# Molecular recognition at a helical face of ribonuclease VapC

The covered surface of the bacterial ribonuclease VapC comprised neighbouring helices and a proline-containing loop, with hydrophobic side chains bordered by charged ones. A 76-residue minibinder lay across it, using mainly its second and third helices. Every structure and binding outcome described here was computed, not measured.

Target sequence: MSGYLLDTNVISELAKTPPDRHVVTFLKTMDDLWVPVIALYEIEYGLQLLPQGRRRNSIAAVMAGFLDEYNERTLSLDGEAAEYAGGLRAEAHRSGRRLRIADALIAGIAAANDLALATRNVADFDYLPIEVTNPWQSA

Starting binder sequence: SNPDARFVKRELKKLARKLKKEGVENEDIMQAVLALYPELKAKLEAASPGGAPLKFSHIDAIAVYVDVMLGLDSDD

In silico complex, binder last:
């Protein structure tokens, strides 16, 4: 049974009011979901760029609630994942593509853990030897 | 479905419906739902120490909010 690694954009969808119904259904019904540590970095960075105030606090509360429940399913960037990430980024380069460092690290974690990647940005990954799914397009 | 999960779902629906009818802004409704969920979870877990974990997650609470706001909630 393959599981999913969640790209940051899937997690951050939960902060919209309301989030996309298909994304919520995907997250609710799938049992084997994992969070890459890179998503924690990207979420914190995005929060810190927002002005202090009620909107930032509301987004932070939603993200914290979700991430706390996934604390035991958050995957680190270990040596194997880093090596996969480097290989995938080199493959992208040879294909004429510019894979962002953060995306390469996420893809490396997915590859090292034999997980499919759930993301809105399928085109950023679908030329790589990893399985990719778009939760916004689920039936 | 789990009777405790059904109870939590109904309480969150009731709150979201009430606030929507009162014209509360979407962001404030979502925050109220997400604030109530851990309180209900804590009460149920305290009432059954050592029992099975509540089969109702943060995502399920968000799903209730989404269904109410889109007019897709059932009356069960």
């Amino acid at each position: 049974m393959s599981g999913y690694l969640l790209d940051t954009n899937v997690i951050s969808e939960l902060a919209k009011t309301p989030p996309d119904r298909h994304v919520v259904t995907f997250l609710k019904t799938m049992d084997d979901l994992w969070v890459p540590v890179i998503a924690l970095y990207e979420i914190e960075y995005g929060l810190q760029l927002l002005p202090q105030g009620r909107r930032r606090n509301s987004i932070a509360a939603v993200m914290a609630g979700f991430l706390d429940e996934y604390n035991e399913r958050t995957l680190s960037l270990d040596g194997e994942a880093a090596e996969y990430a480097g290989g995938l980024r080199a493959e992208a380069h040879r294909s004429g593509r510019r894979l962002r460092i953060a995306d390469a690290l996420i893809a490396g974690i997915a590859a090292a853990n034999d997980l499919a990647l759930a993301t809105r940005n399928v085109a950023d990954f679908d030329y790589l030897p990893i399985e990719v799914t778009n939760p916004w397009q689920s039936a | 479905s789990n009777p405790d999960a059904r109870f939590v779902k109904r309480e969150l629906k009731k709150l979201a419906r009430k606030l929507k009818k009162e014209g509360v802004e979407n962001e404030d409704i979502m925050q109220a739902v997400l604030a109530l969920y851990p309180e209900l979870k804590a009460k149920l877990e305290a009432a059954s120490p050592g029992g099975a974990p509540l089969k109702f997650s943060h995502i399920d609470a968000i799903a209730v909010y989404v269904d109410v706001m889109l007019g897709l909630d059932s009356d069960d």

Each step altered the working design, the best obtained up to that point, and was judged against it.

## The third helix and its neighbours

In the first step, H58→N was set against the starting design, and its predicted binding was indistinguishable. The binder's histidine had rested on target G65 and E69. Asparagine kept the backbone hydrogen bond to E69 and added hydrogen bonds to that residue and the G65 backbone, while binder Q31 lost its bond to the target's S58 backbone. The extra polar contacts brought no net benefit, so histidine stayed.

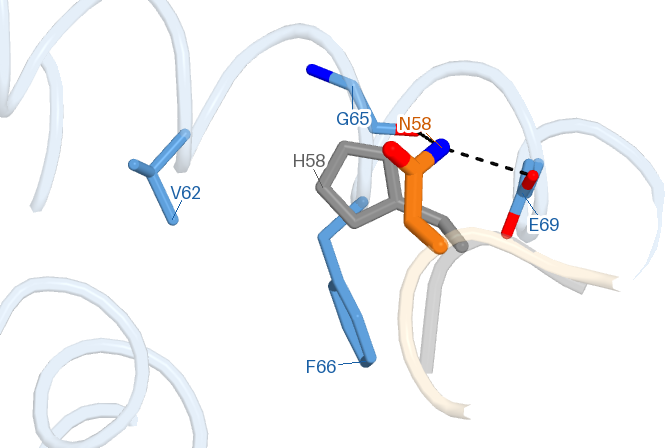
H58→N beside target V62, G65, F66 and E69, with the old side chain gray, the new one orange and target residues blue. In every panel, a dashed line is a polar contact in that particular model; the text follows the consensus of the predictions, so the two can differ.

For A63→D, the model indicated improved binding. Alanine on the third helix had only grazed target V24 and K28. Aspartate packed against both and formed salt bridges with target R21 and K28, suggesting that a carboxylate suited this basic patch. Binder H58 also shifted its packing from target E69 to F66. The substitution entered the working design.

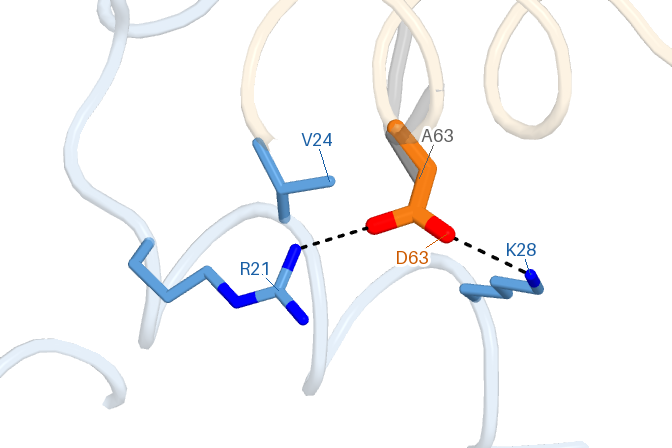
A63→D beside target R21, V24 and K28.

The binder with Q31→M + Y65→R was a far weaker predicted hit and was discarded. Binder Q31 had hydrogen-bonded to the target's S58 backbone, and Y65 had lain against target T17 and P18. The variant could not be placed reliably on the target, and the step did not separate the effects of its substitutions.

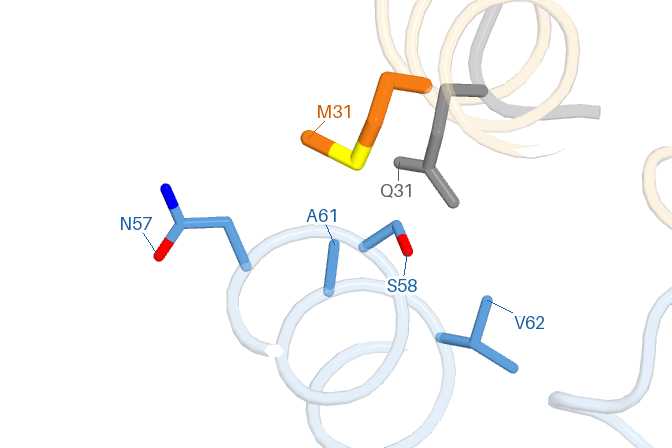
Q31→M beside target N57, S58, A61 and V62.

When D63→N was examined, the result was a large loss in predicted binding, with no dependable structure for the complex. An amide resembles aspartate in shape but cannot form its salt bridges to target R21 and K28. Lost charge was probably only part of the reason, since neutral alanine had supported a modelled complex here. Aspartate was retained.

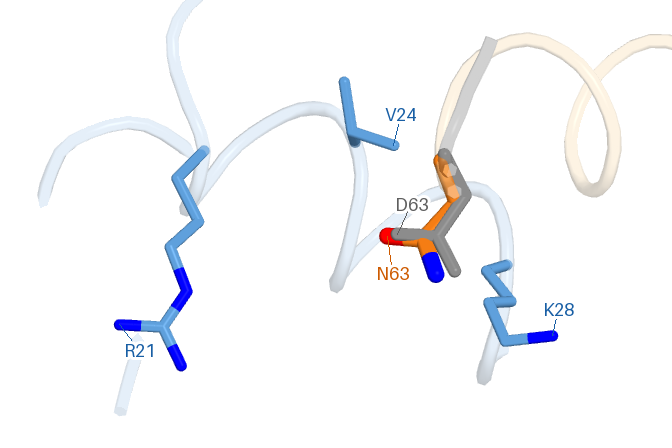
D63→N beside target R21, V24 and K28.

## The second helix against the target's S58 and V62

The E25→V + Q31→S variant was expected to bind about as strongly as the working design. Binder position 25, in a loop, only brushed target R54 with either side chain. The short serine gave up glutamine's hydrogen bond and most of its packing at target S58, while binder Y37 gained a hydrogen bond to target E69. The glutamine's bond thus seemed dispensable. Neither substitution was kept.

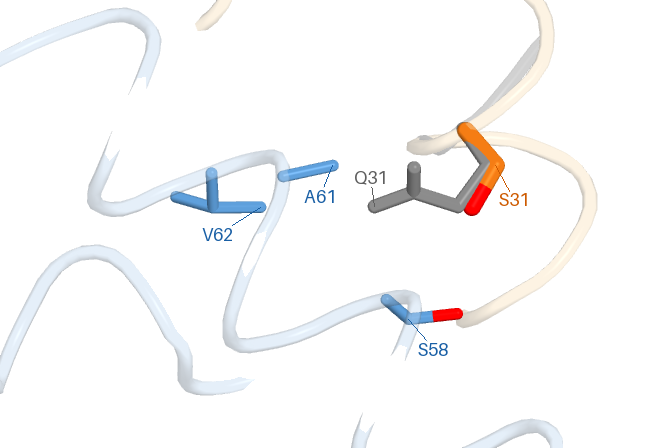
Q31→S beside target S58, A61 and V62.

Set against the working design, E25→A + L34→V was predicted to be inferior. Alanine lost the faint contact with target R54, while valine packed on target V62 more fully than leucine had. Binder E27 gained a salt bridge to target R55, but binder I59 and V66 drew away from target V24 and R21, respectively. Loosening of the third helix may have outweighed the gains, though neither substitution could be singled out. Both were dropped.

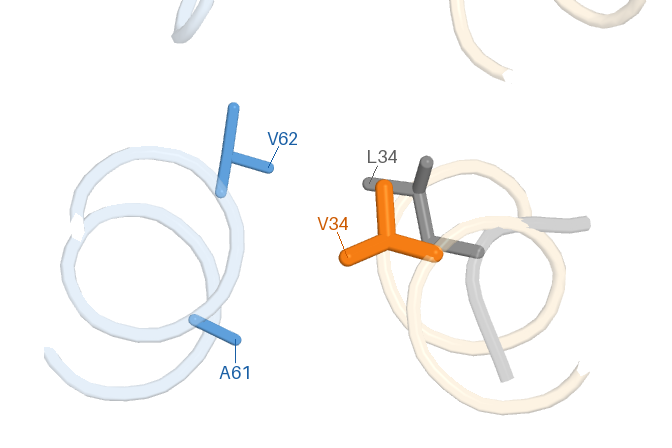
L34→V beside target A61 and V62.

Modelling of Q31→H indicated impaired binding. Histidine still packed on target S58 and hydrogen-bonded to it, though no longer to its backbone. That difference explained little, since the serine variant had lost the bond without penalty. The rigid ring may simply have fitted less well, and glutamine remained.

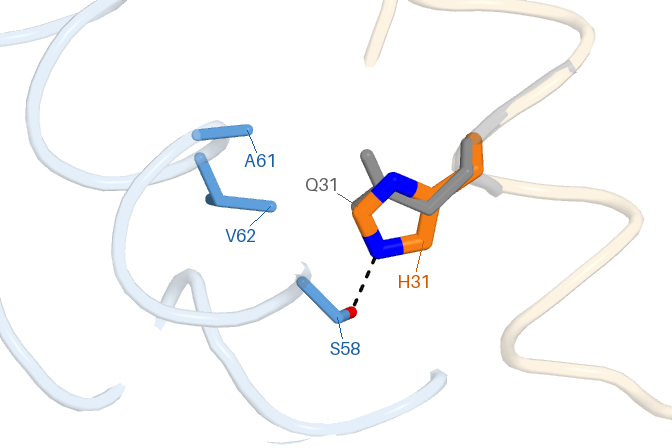
Q31→H beside target S58, A61 and V62.

## The patches around the target's F66 and R21

With H58→R, the binder was a much weaker predicted hit and had no trustworthy bound structure. Histidine had packed on target G65 and F66 and hydrogen-bonded to the V62 backbone. Although target E69 offered an opposite charge, a long, cationic side chain apparently did not suit this largely nonpolar patch. It was not adopted.

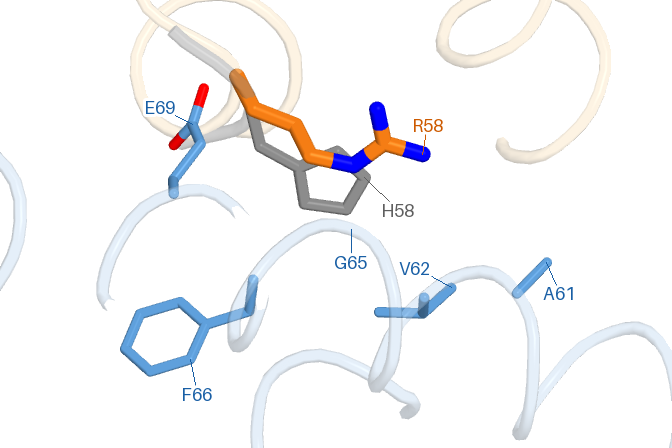
H58→R beside target A61, V62, G65, F66 and E69.

Examination of L72→I gave parity in predicted binding. Leucine, in the binder's terminal loop, had packed on target R21, whereas isoleucine scarcely reached it. This peripheral contact seemed to contribute little, and leucine stayed.

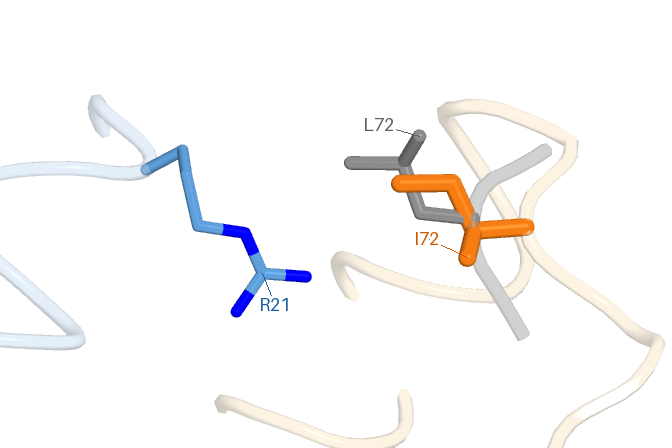
L72→I beside target R21.

The Q31→M + H58→Y variant probably bound more strongly, according to the model. Tyrosine spread over target V62, G65, F66 and E69, keeping the backbone hydrogen bond to E69; glycine's lack of a side chain plausibly left room for the ring. Methionine packed on target S58 without a hydrogen bond. Binder E27 also gained a salt bridge to target R55, and Y37 a hydrogen bond to target E69.

Both substitutions were carried forward, and the credit could not be divided. Methionine's presence here did make Y65→R the likelier cause of the earlier pair's loss.

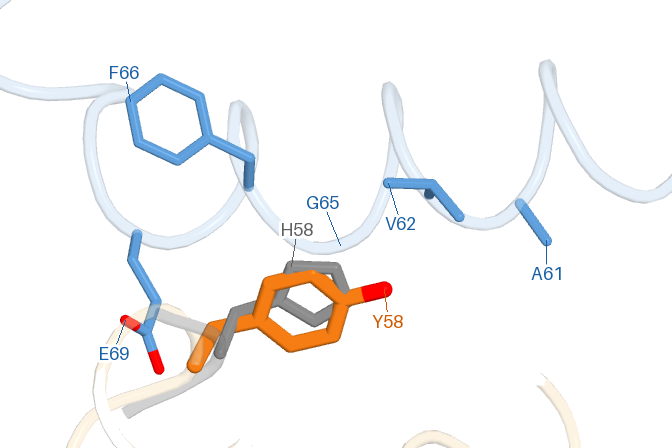
H58→Y beside target A61, V62, G65, F66 and E69.

## The start of the second helix

Compared with the new working design, N26→D showed inferior predicted binding and was set aside. Asparagine had only skimmed target T17 and P18, and aspartate likewise skimmed T17. These contacts did not explain the loss, although crowding another negative charge beside binder E25, E27 and D28 may have contributed.

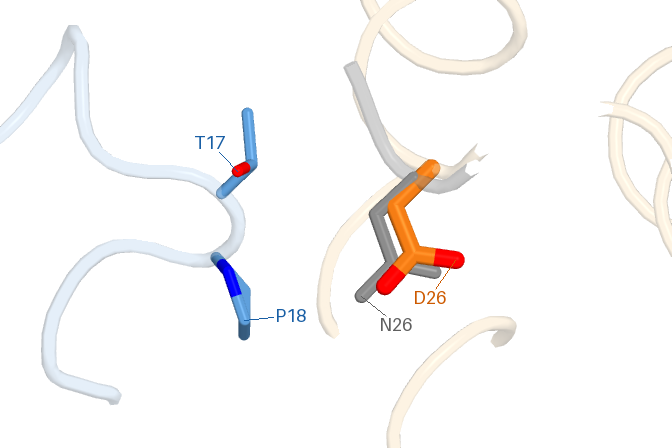
N26→D beside target T17 and P18.

For E27→F, the model indicated severely impaired binding. Phenylalanine preserved the packing on target T17 and S58 but forfeited glutamate's salt bridges to target R54 and R55 and its hydrogen bond to S58. Packing alone evidently could not replace these polar interactions, so glutamate was kept.

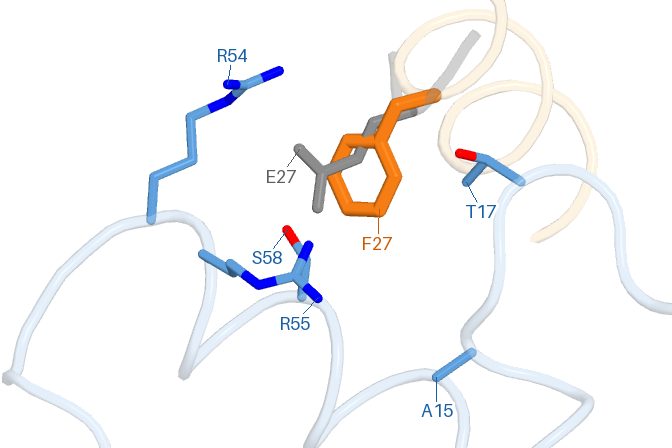
E27→F beside target A15, T17, R54, R55 and S58.

## Nonpolar contacts along the third helix

The binder with L70→M was a comparable predicted hit. Methionine lay against target R21 as leucine had, presumably because either could cover the nonpolar stretch of an arginine side chain. The working design was unchanged.

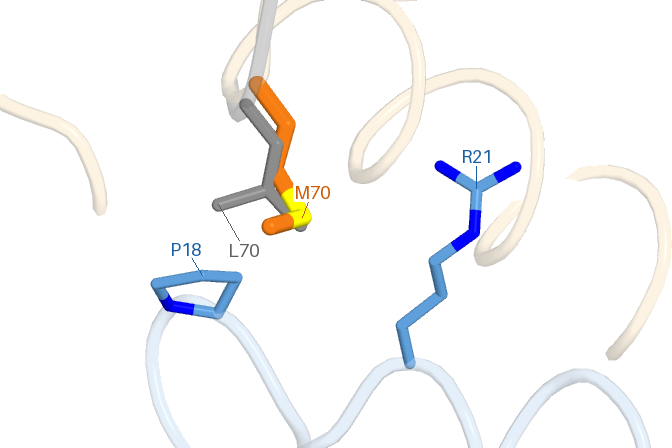
L70→M beside target P18 and R21.

For Y58→F, the comparison gave parity in predicted binding. Phenylalanine reproduced the packing on target V62, G65, F66 and E69 and the backbone hydrogen bond to E69. Tyrosine was retained, but its ring appeared to matter more than its hydroxyl.

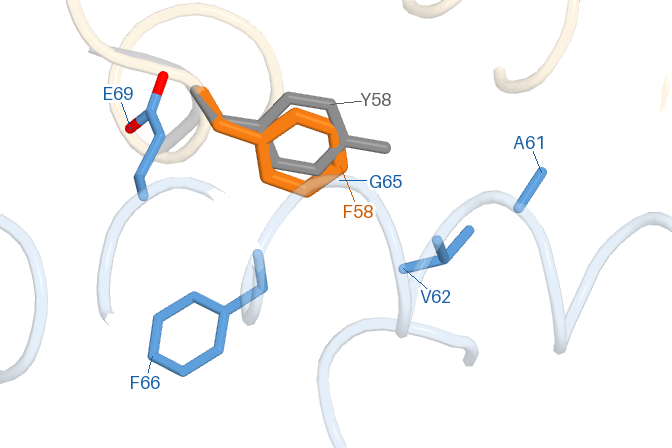
Y58→F beside target A61, V62, G65, F66 and E69.

The V66→I variant was expected to bind far less strongly and was not kept. Valine had packed on target P19; isoleucine did so too and also reached target V24. Binder I62 gained contact with target P19, while binder L72 left target R21. The contacts did not account for so large a loss, but the extra carbon may have strained an already close fit.

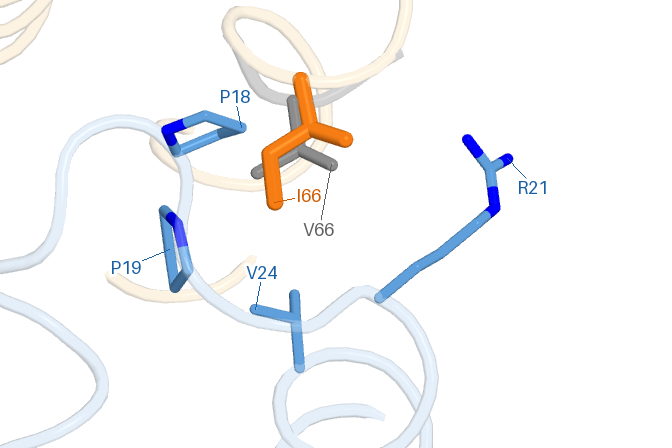
V66→I beside target P18, P19, R21 and V24.

## Around the target's T17 loop

Set against the working design, E27→T was inferior in predicted binding. Short, neutral threonine packed only on target T17, losing S58 and the salt bridges to R54 and R55. Together with the phenylalanine result, this suggested that the site rewarded glutamate's reach and charge, which were again retained.

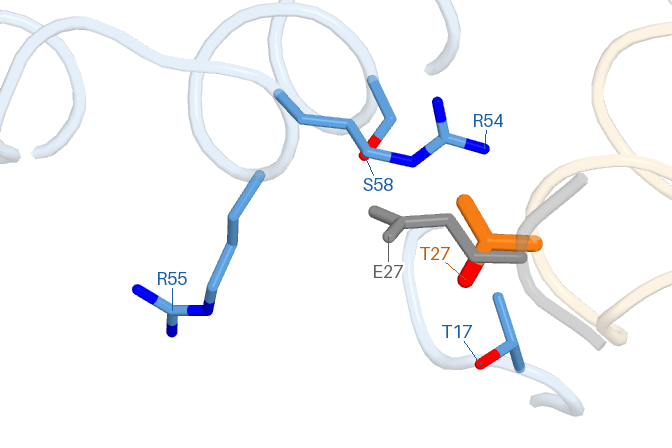
E27→T beside target T17, R54, R55 and S58.

Modelling of N26→K indicated unaltered binding. Lysine, like asparagine, made only glancing contact with target T17. This marginal position thus tolerated a positive charge better than a negative one, but asparagine stayed.

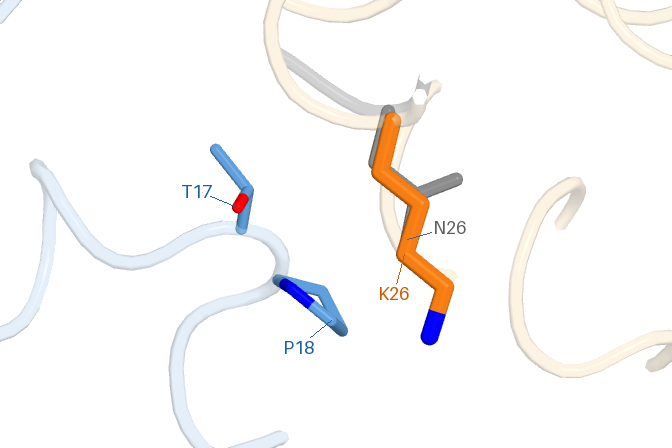
N26→K beside target T17 and P18.

With M30→Y, the binder was a stronger predicted hit. Methionine had packed only on target T17. Tyrosine spanned T17 and V62 and hydrogen-bonded to the target's L14 backbone, so its ring and hydroxyl both appeared useful. Binder M31, I59 and V66 gained packing on target V62, V24 and R21, respectively, although I59 left target F66. The substitution was adopted.

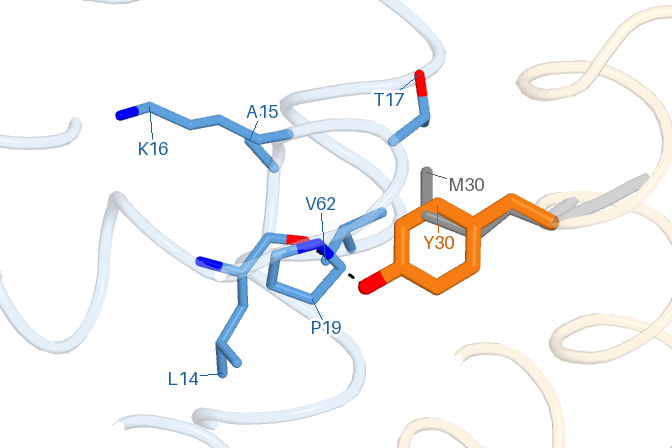
M30→Y beside target L14, A15, K16, T17, P19 and V62.

## The assembled interface

The best design overall carried M30→Y + Q31→M + H58→Y + A63→D. Its interface was modelled with confidence, and its predicted binding was far better than that of the starting design.

Final binder sequence: SNPDARFVKRELKKLARKLKKEGVENEDIYMAVLALYPELKAKLEAASPGGAPLKFSYIDAIDVYVDVMLGLDSDD

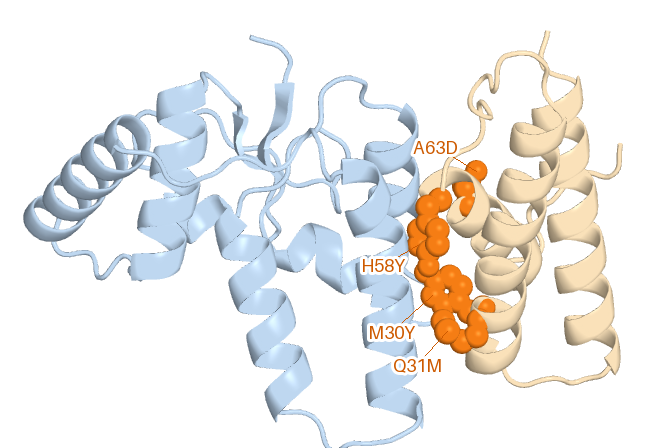
The whole final complex, with the target pale blue, the binder pale orange and side chains that differ from the start as orange spheres.

The predictions favored a nonpolar centre flanked by acidic side chains. At binder position 30, they favored tyrosine, joining the target's T17 loop to V62. At 58, tyrosine or phenylalanine served over target G65 and F66, alongside methionine at binder 31. Binder I59 and I62, never varied, covered target L14 and V24. On the flanks, the preference was for aspartate at binder 63, paired with target K28, and glutamate at binder 27. In the final model that glutamate hydrogen-bonded to target S58, while binder D28 supplied the salt bridge to R54.

Binder positions 70 and 72 tolerated conservative changes. The predictions disfavored aspartate at 26, neutral replacements at 27, histidine at 31, arginine at 58 and probably at 65, and asparagine at 63. At binder position 66, against target P19, they favored keeping the compact valine over the larger isoleucine.